Nanobody design against a Kitasatospora DUF397 domain-containing protein

Target sequence: MPTQIPAPGTDRATWHKARASSGTGGCVEVADFGDLVAVRDSKDLQRPPHLYPRNAWRDFTSRLRALGAVPFTTGQIQVTITADGTIALHDLIHHMAPHHYTAFEWDCFLDGVRSLEPELACA

Starting nanobody sequence: QVQLVESGGGLVQSGDSLRLSCTASGRPFFLYNMGWYRQAPGKRRELVADISVYGTTNYADSVKGRFTISRDNTKDTVYLQMNSLKPEDTAVYYCNAEDVATKENYWGKGTQVTVSS

Here is the predicted structure of the unmutated complex.
Amino acid sequence: MPTQIPAPGTDRATWHKARASSGTGGCVEVADFGDLVAVRDSKDLQRPPHLYPRNAWRDFTSRLRALGAVPFTTGQIQVTITADGTIALHDLIHHMAPHHYTAFEWDCFLDGVRSLEPELACA
Amino acid sequence: QVQLVESGGGLVQSGDSLRLSCTASGRPFFLYNMGWYRQAPGKRRELVADISVYGTTNYADSVKGRFTISRDNTKDTVYLQMNSLKPEDTAVYYCNAEDVATKENYWGKGTQVTVSS
């Protein structure tokens, strides 16, 4: 087991994205902190990550996998389609700014969820 | 783990403004509830202001309307803007970080603020 600790003063979360997500533009990124899961938009790092209970995120990704489509709500997590076709991810409990993803970015994430990439569900 | 370094303290006149900064290092800053506490000579340490990971703020009654807490997650820094300072604000001001995933608390060494009349 590695003993290396990330350098101080930097974001040392291990962020995961779907394998289908390319290195241009943005993507859904997920980091596992045990009882909490952080979710961000890699193209907008000024926006704070959402922090969800692990169970809430697991239930959301399970529902997303079962439905294969948006919009829907699972507990505190809501995903919507905006008027311009972007996908908005909302934390209904906290007044955090929603994350906005292009349809392409979201489709890449959905592909990872459908392919059961384990880091995305944090199950 | 995390280290907290306060700066911005000093000697000012009553009515002046002062801005405190606290820079955190260690685990990702977005996991920390951040706070400012102060301790005057002969008194217990008391909460001045805090700001949660979600941006929710809370203030002691004695500083409401005069002090503003804010955070910048890109600089790993929490700020305390102190306006309309009074001699009773004289204290050592301490930065606190609470890791919301582990519930561990970390403290800075403090920065002196002295407000003369």

The site on this DUF397 protein was largely hydrophobic, with strand residues A38 and L51 among loop residues such as W15, F33 and P49. In CDR1 of the starting binder, P28 lay against target R12, A13 and F33, F30 against W15, F33, A38, P49 and L51, and L31 against F33. In CDR2, V53 met target L51, while Y54 touched L51, H94 and M96 and hydrogen-bonded to the L51 backbone. Framework T74 rested on target Q46.

All structures and outcomes here were predicted computationally and have not been tested experimentally. Each candidate was made from, and compared with, the best design so far, called the parent. Edits refer to the binder, and numbering runs sequentially along each chain rather than by an antibody scheme.

P28W+G55L gave much weaker predicted binding. It enlarged the CDR1 proline beside target F33 and a CDR2 glycine that had no steady contact. The candidate could not be placed reliably on the target, so no contacts explained the loss.

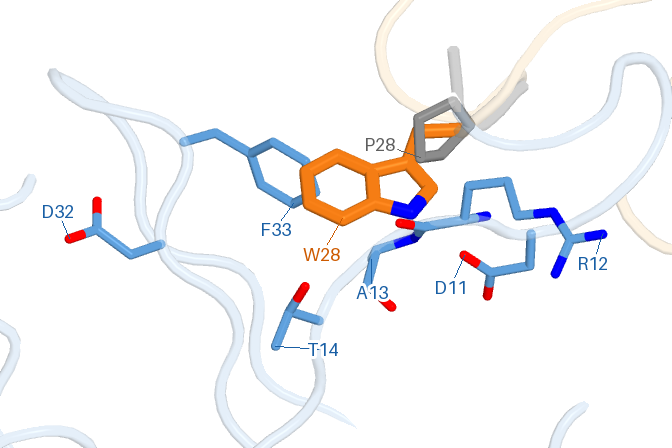
P28W overlaid on the parent's pose near target R12, A13 and F33, with the old side chain gray, the new one orange and target residues blue. Only one of the repeated predictions is pictured each time, with dashes for its possible hydrogen bonds; the discussion ignores those that don't recur across predictions.

P28W+G55L+A101V raised predicted affinity and became the parent. The pose shifted: W28 spread across target A13, T14, W15 and F33, binder L55 reached target M96, and binder L31 gained target L51. The broad indole plausibly covered more nonpolar surface than proline had. Only A101V in CDR3 separated this candidate from the previous one, so it mattered in this combination, although valine's faint contact with target T10 and F33 hardly explained why.

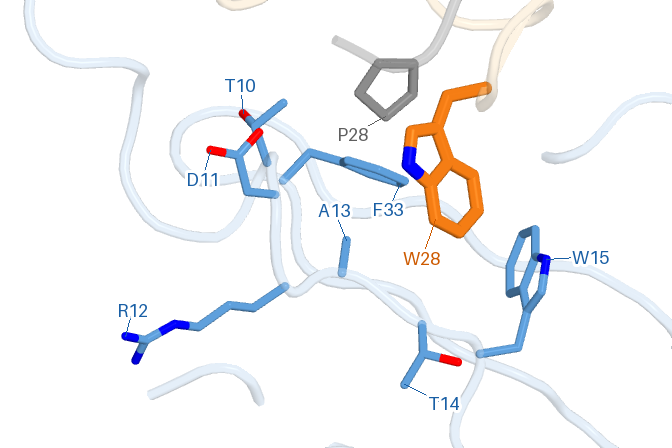
P28W beside target A13, T14, W15 and F33.

With W28L+V101F, predicted affinity was far lower. In a shifted pose, L28 lay along target T10 to A13 and F33 but missed T14 and W15, while F101 pressed on F33 and L36. Losing the indole or adding bulk in CDR3 could each have been responsible.

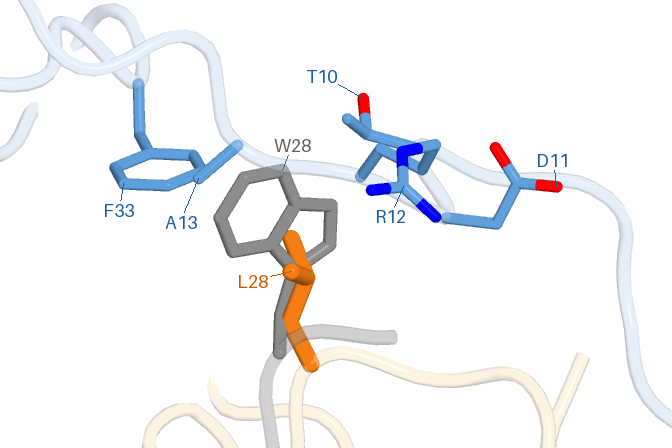
W28L near target T10, R12, A13 and F33, with the parent overlaid on the new pose.

F30Y+L31P sharply weakened predicted binding, and no dependable pose emerged. Tyrosine may have forced a hydroxyl into the nonpolar patch around target W15, A38 and L51. Proline removed the leucine that had touched target F33 and L51 and could also have distorted CDR1.

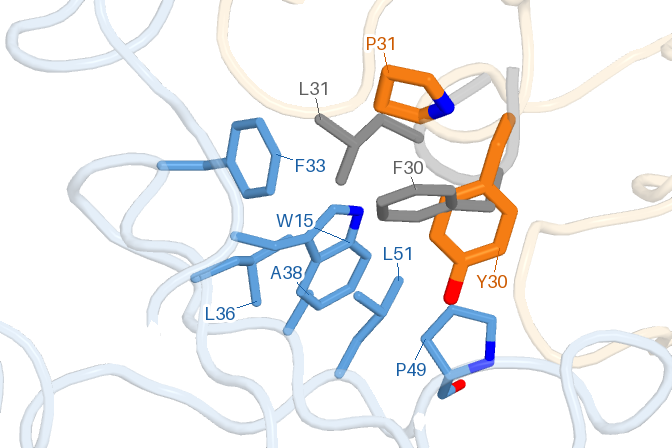
F30Y+L31P overlaid on the parent's pose near target W15, F33, P49 and L51.

W28P+V101L left predicted affinity about the same, and the parent was kept. The pose moved, with P28 back on target R12, A13 and F33 and L101 against F33 and L36. The longer CDR3 side chain may have offset the loss of the indole.

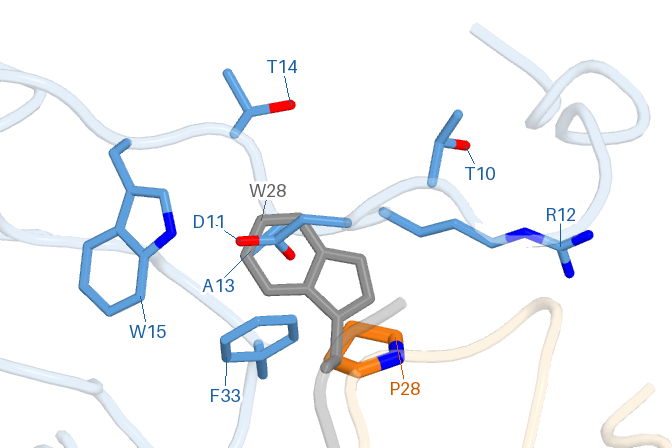
W28P beside target R12, A13, W15 and F33.

Predicted binding was stronger with G26Y+E98F, and both edits were carried forward. Y26 in CDR1 formed a hydrogen bond to target T10, where glycine had made no steady contact. Position 98 in CDR3 had no lasting target contact before or after, so any benefit from replacing its charge with a ring was presumably indirect. Neither edit was tested alone.

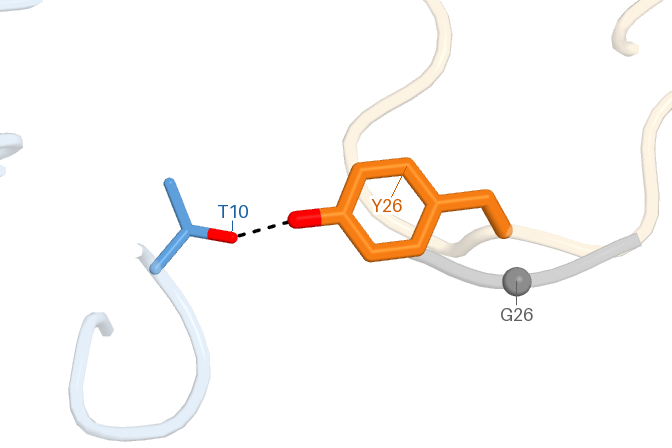
G26Y beside target T10.

Y32L gave higher predicted affinity and joined the parent. Neither side chain at this CDR1 position touched the target consistently, so direct contacts did not explain the gain. Leucine may have helped arrange the loop carrying binder W28, F30 and L31.

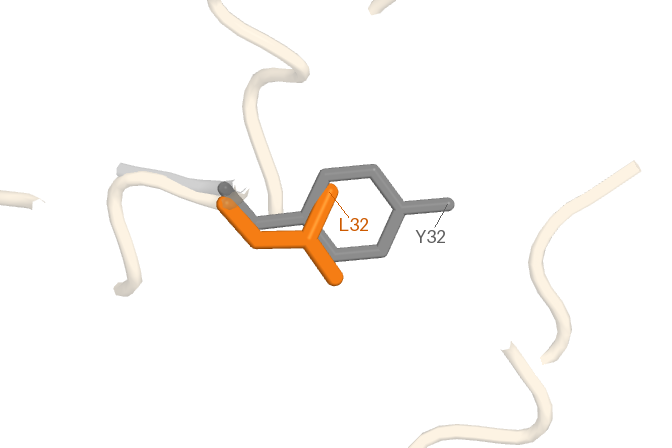
Y32L, with no target residue close enough to be drawn.

R27Y+F30M+L55G made predicted binding much weaker. Binder Y27 reached target W15, where arginine had only grazed A13 and T14. Binder Y26 also regained a hydrogen bond to target T10, and W28 picked up target A31. However, M30 kept target W15, F33 and P49 while losing A38 and L51, and G55 gave up M96. These hydrophobic losses probably outweighed the gains, though no single edit could be blamed.

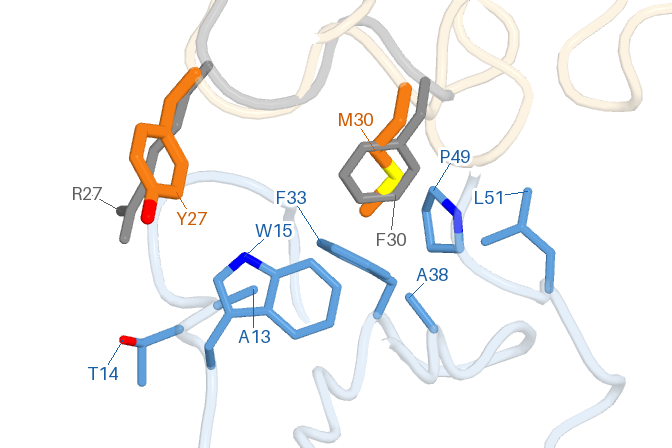
F30M and R27Y near target W15, F33, A38 and L51.

V53Y lowered predicted affinity greatly. Tyrosine still touched target L51, and binder R27 gained a hydrogen bond to target T14. But binder F30 and Y54 both lost target L51, and binder L55 lost M96. The large ring seemed to crowd its neighbors off a surface that valine had shared with them.

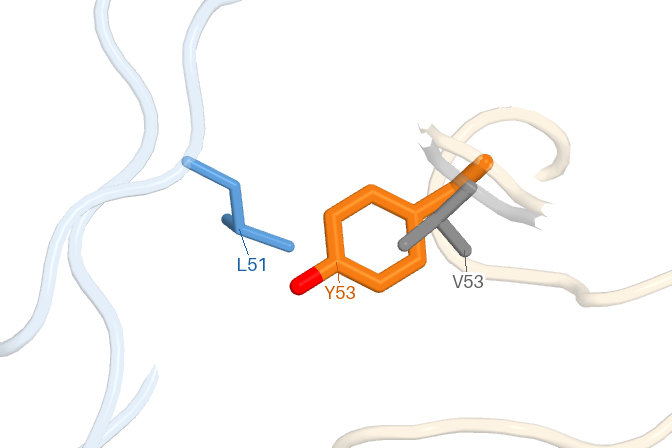
V53Y beside target L51.

For F30R, predicted binding was far weaker, with no trustworthy pose. The edit put a flexible, charged side chain where a ring had met target W15, F33, A38, P49 and L51. Burying that charge among nonpolar residues would likely be costly.

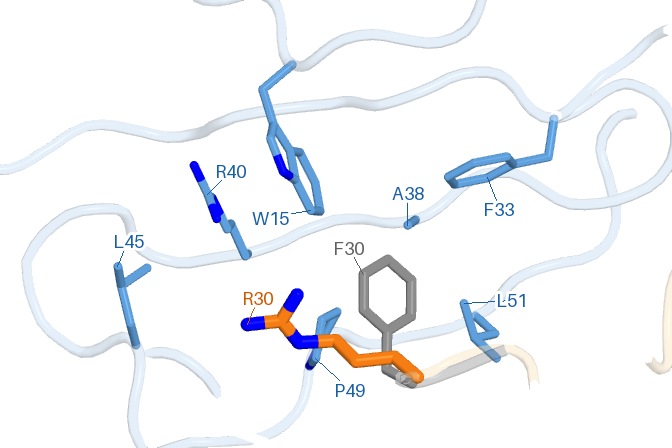
F30R overlaid on the parent's pose near target W15, F33, A38 and L51.

V53A+Y54I led to much lower predicted affinity. A53 only brushed target L51, and I54 kept H94 but lost L51 and M96. The smaller side chains apparently left this part of the site poorly covered, and a new hydrogen bond from binder R27 to target T14 did not make up for it.

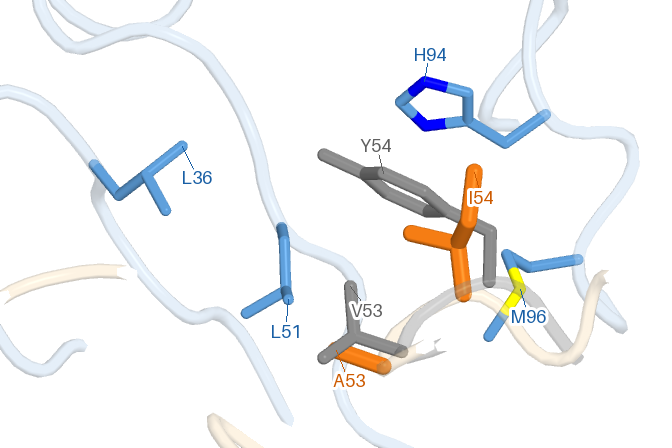
V53A+Y54I near target L51, H94 and M96.

Y54S also weakened predicted binding greatly, leaving the pose uncertain. A short, polar serine was probably unable to span target L51, H94 and M96 as the tyrosine ring had.

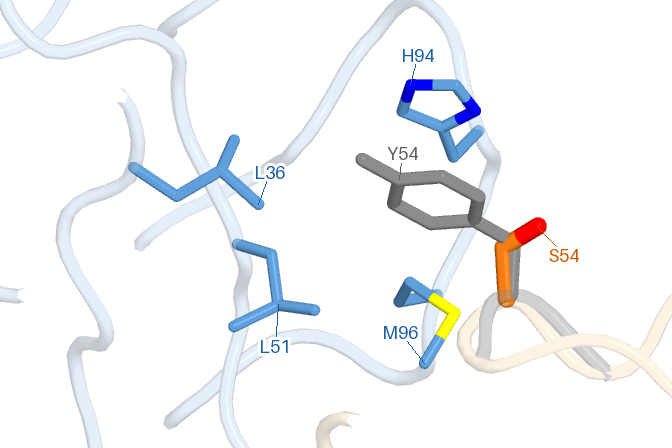
Y54S overlaid on the parent's pose near target L51, H94 and M96.

W28P on its own gave lower predicted affinity. In this parent, W28 hydrogen-bonded to the backbone of target T10 and covered T10, A13, T14, W15 and F33. Proline, which has no hydrogen-bond donor, met only R12, A13 and F33, and binder V101 lost target T10 as the pose shifted. This supported a contribution from tryptophan itself. The earlier neutral result with proline had involved both V101L and a different parent.

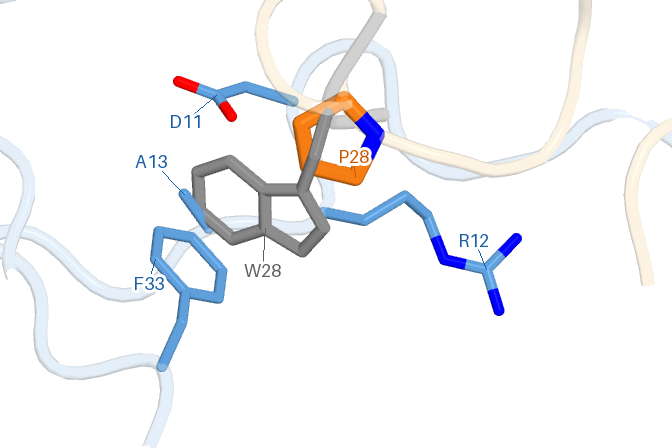
W28P near target R12, A13 and F33, with the parent overlaid on the new pose.

Predicted affinity fell steeply with Y54L. Leucine retained target H94 and M96 but missed L51, and neighboring binder L55 lost M96. Hydrophobicity alone appeared insufficient here, suggesting that tyrosine's reach and flat shape mattered.

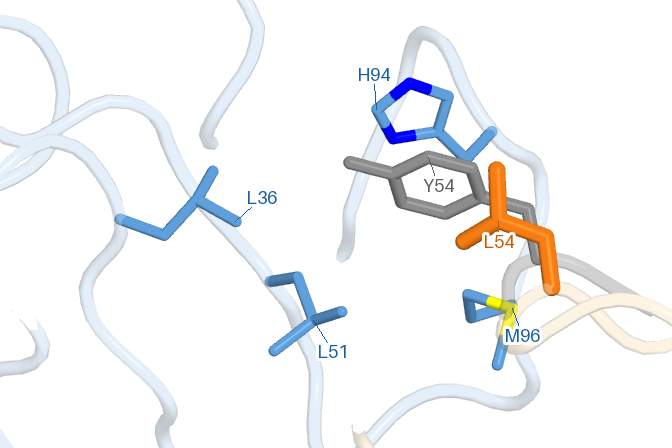
Y54L beside target L51, H94 and M96.

F30W+Y54E produced much weaker predicted binding and no reliable placement. Tryptophan may have been too large for the space between target W15, F33 and L51, while glutamate put a charge near L51 and M96. Since other edits at position 54 were damaging alone, this result said little about W30 itself.

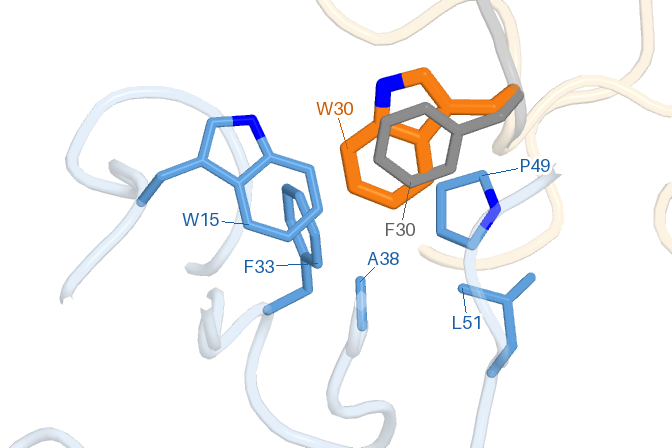
F30W overlaid on the parent's pose near target W15, F33, P49 and L51.

With W28P+V53Y+V101L, predicted affinity was far lower. The pose shifted, P28 lay on target D11 to A13 and F33 without the T10 hydrogen bond, and L101 traded target T10 for L36 while keeping F33. Y53 stayed on target L51, but binder Y54 lost that residue and L55 lost M96. Both losses had occurred with V53Y alone, again suggesting crowding.

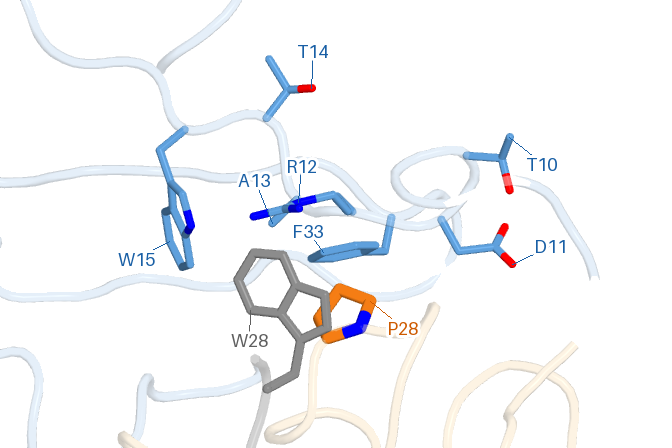
W28P beside target T10, R12, A13 and F33.

The best design was the parent established by Y32L, carrying G26Y+P28W+Y32L+G55L+E98F+A101V. Its predicted binding was much stronger than that of the starting nanobody, and its interface was modelled with confidence.

Final nanobody sequence: QVQLVESGGGLVQSGDSLRLSCTASYRWFFLLNMGWYRQAPGKRRELVADISVYLTTNYADSVKGRFTISRDNTKDTVYLQMNSLKPEDTAVYYCNAFDVVTKENYWGKGTQVTVSS

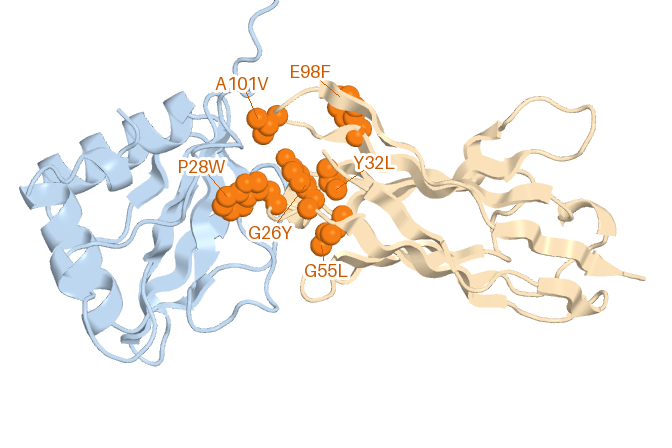
The final complex, with the target pale blue, the binder pale orange and the side chains that differ from the start as orange spheres.

The predictions favored a largely hydrophobic binder face built around F30 and Y54. Position 30 was best served by phenylalanine against target W15, F33, A38, P49 and L51, and position 54 by tyrosine across target L51, H94 and M96. Every candidate that replaced either had much weaker predicted binding, although among the replacements at 30 only arginine was tested alone. Position 53 favored a compact valine that left its neighbors room on target L51. Position 28 favored tryptophan, which covered target W15 and F33 and hydrogen-bonded to the T10 backbone.

Aliphatic side chains completed the favored face: binder L31 on target F33 and L51, L55 on M96, and V101 on T10 and F33, with framework T74 still on Q46. Binder L32 and the Y26 and F98 pair were also favored, despite having no steady target contact in the final model. The predictions argued against charge at 30, a bulky ring at 53, and small or aliphatic replacements at 54, and extra hydrogen bonds at the edge of the site did not rescue candidates that lost packing on target L51.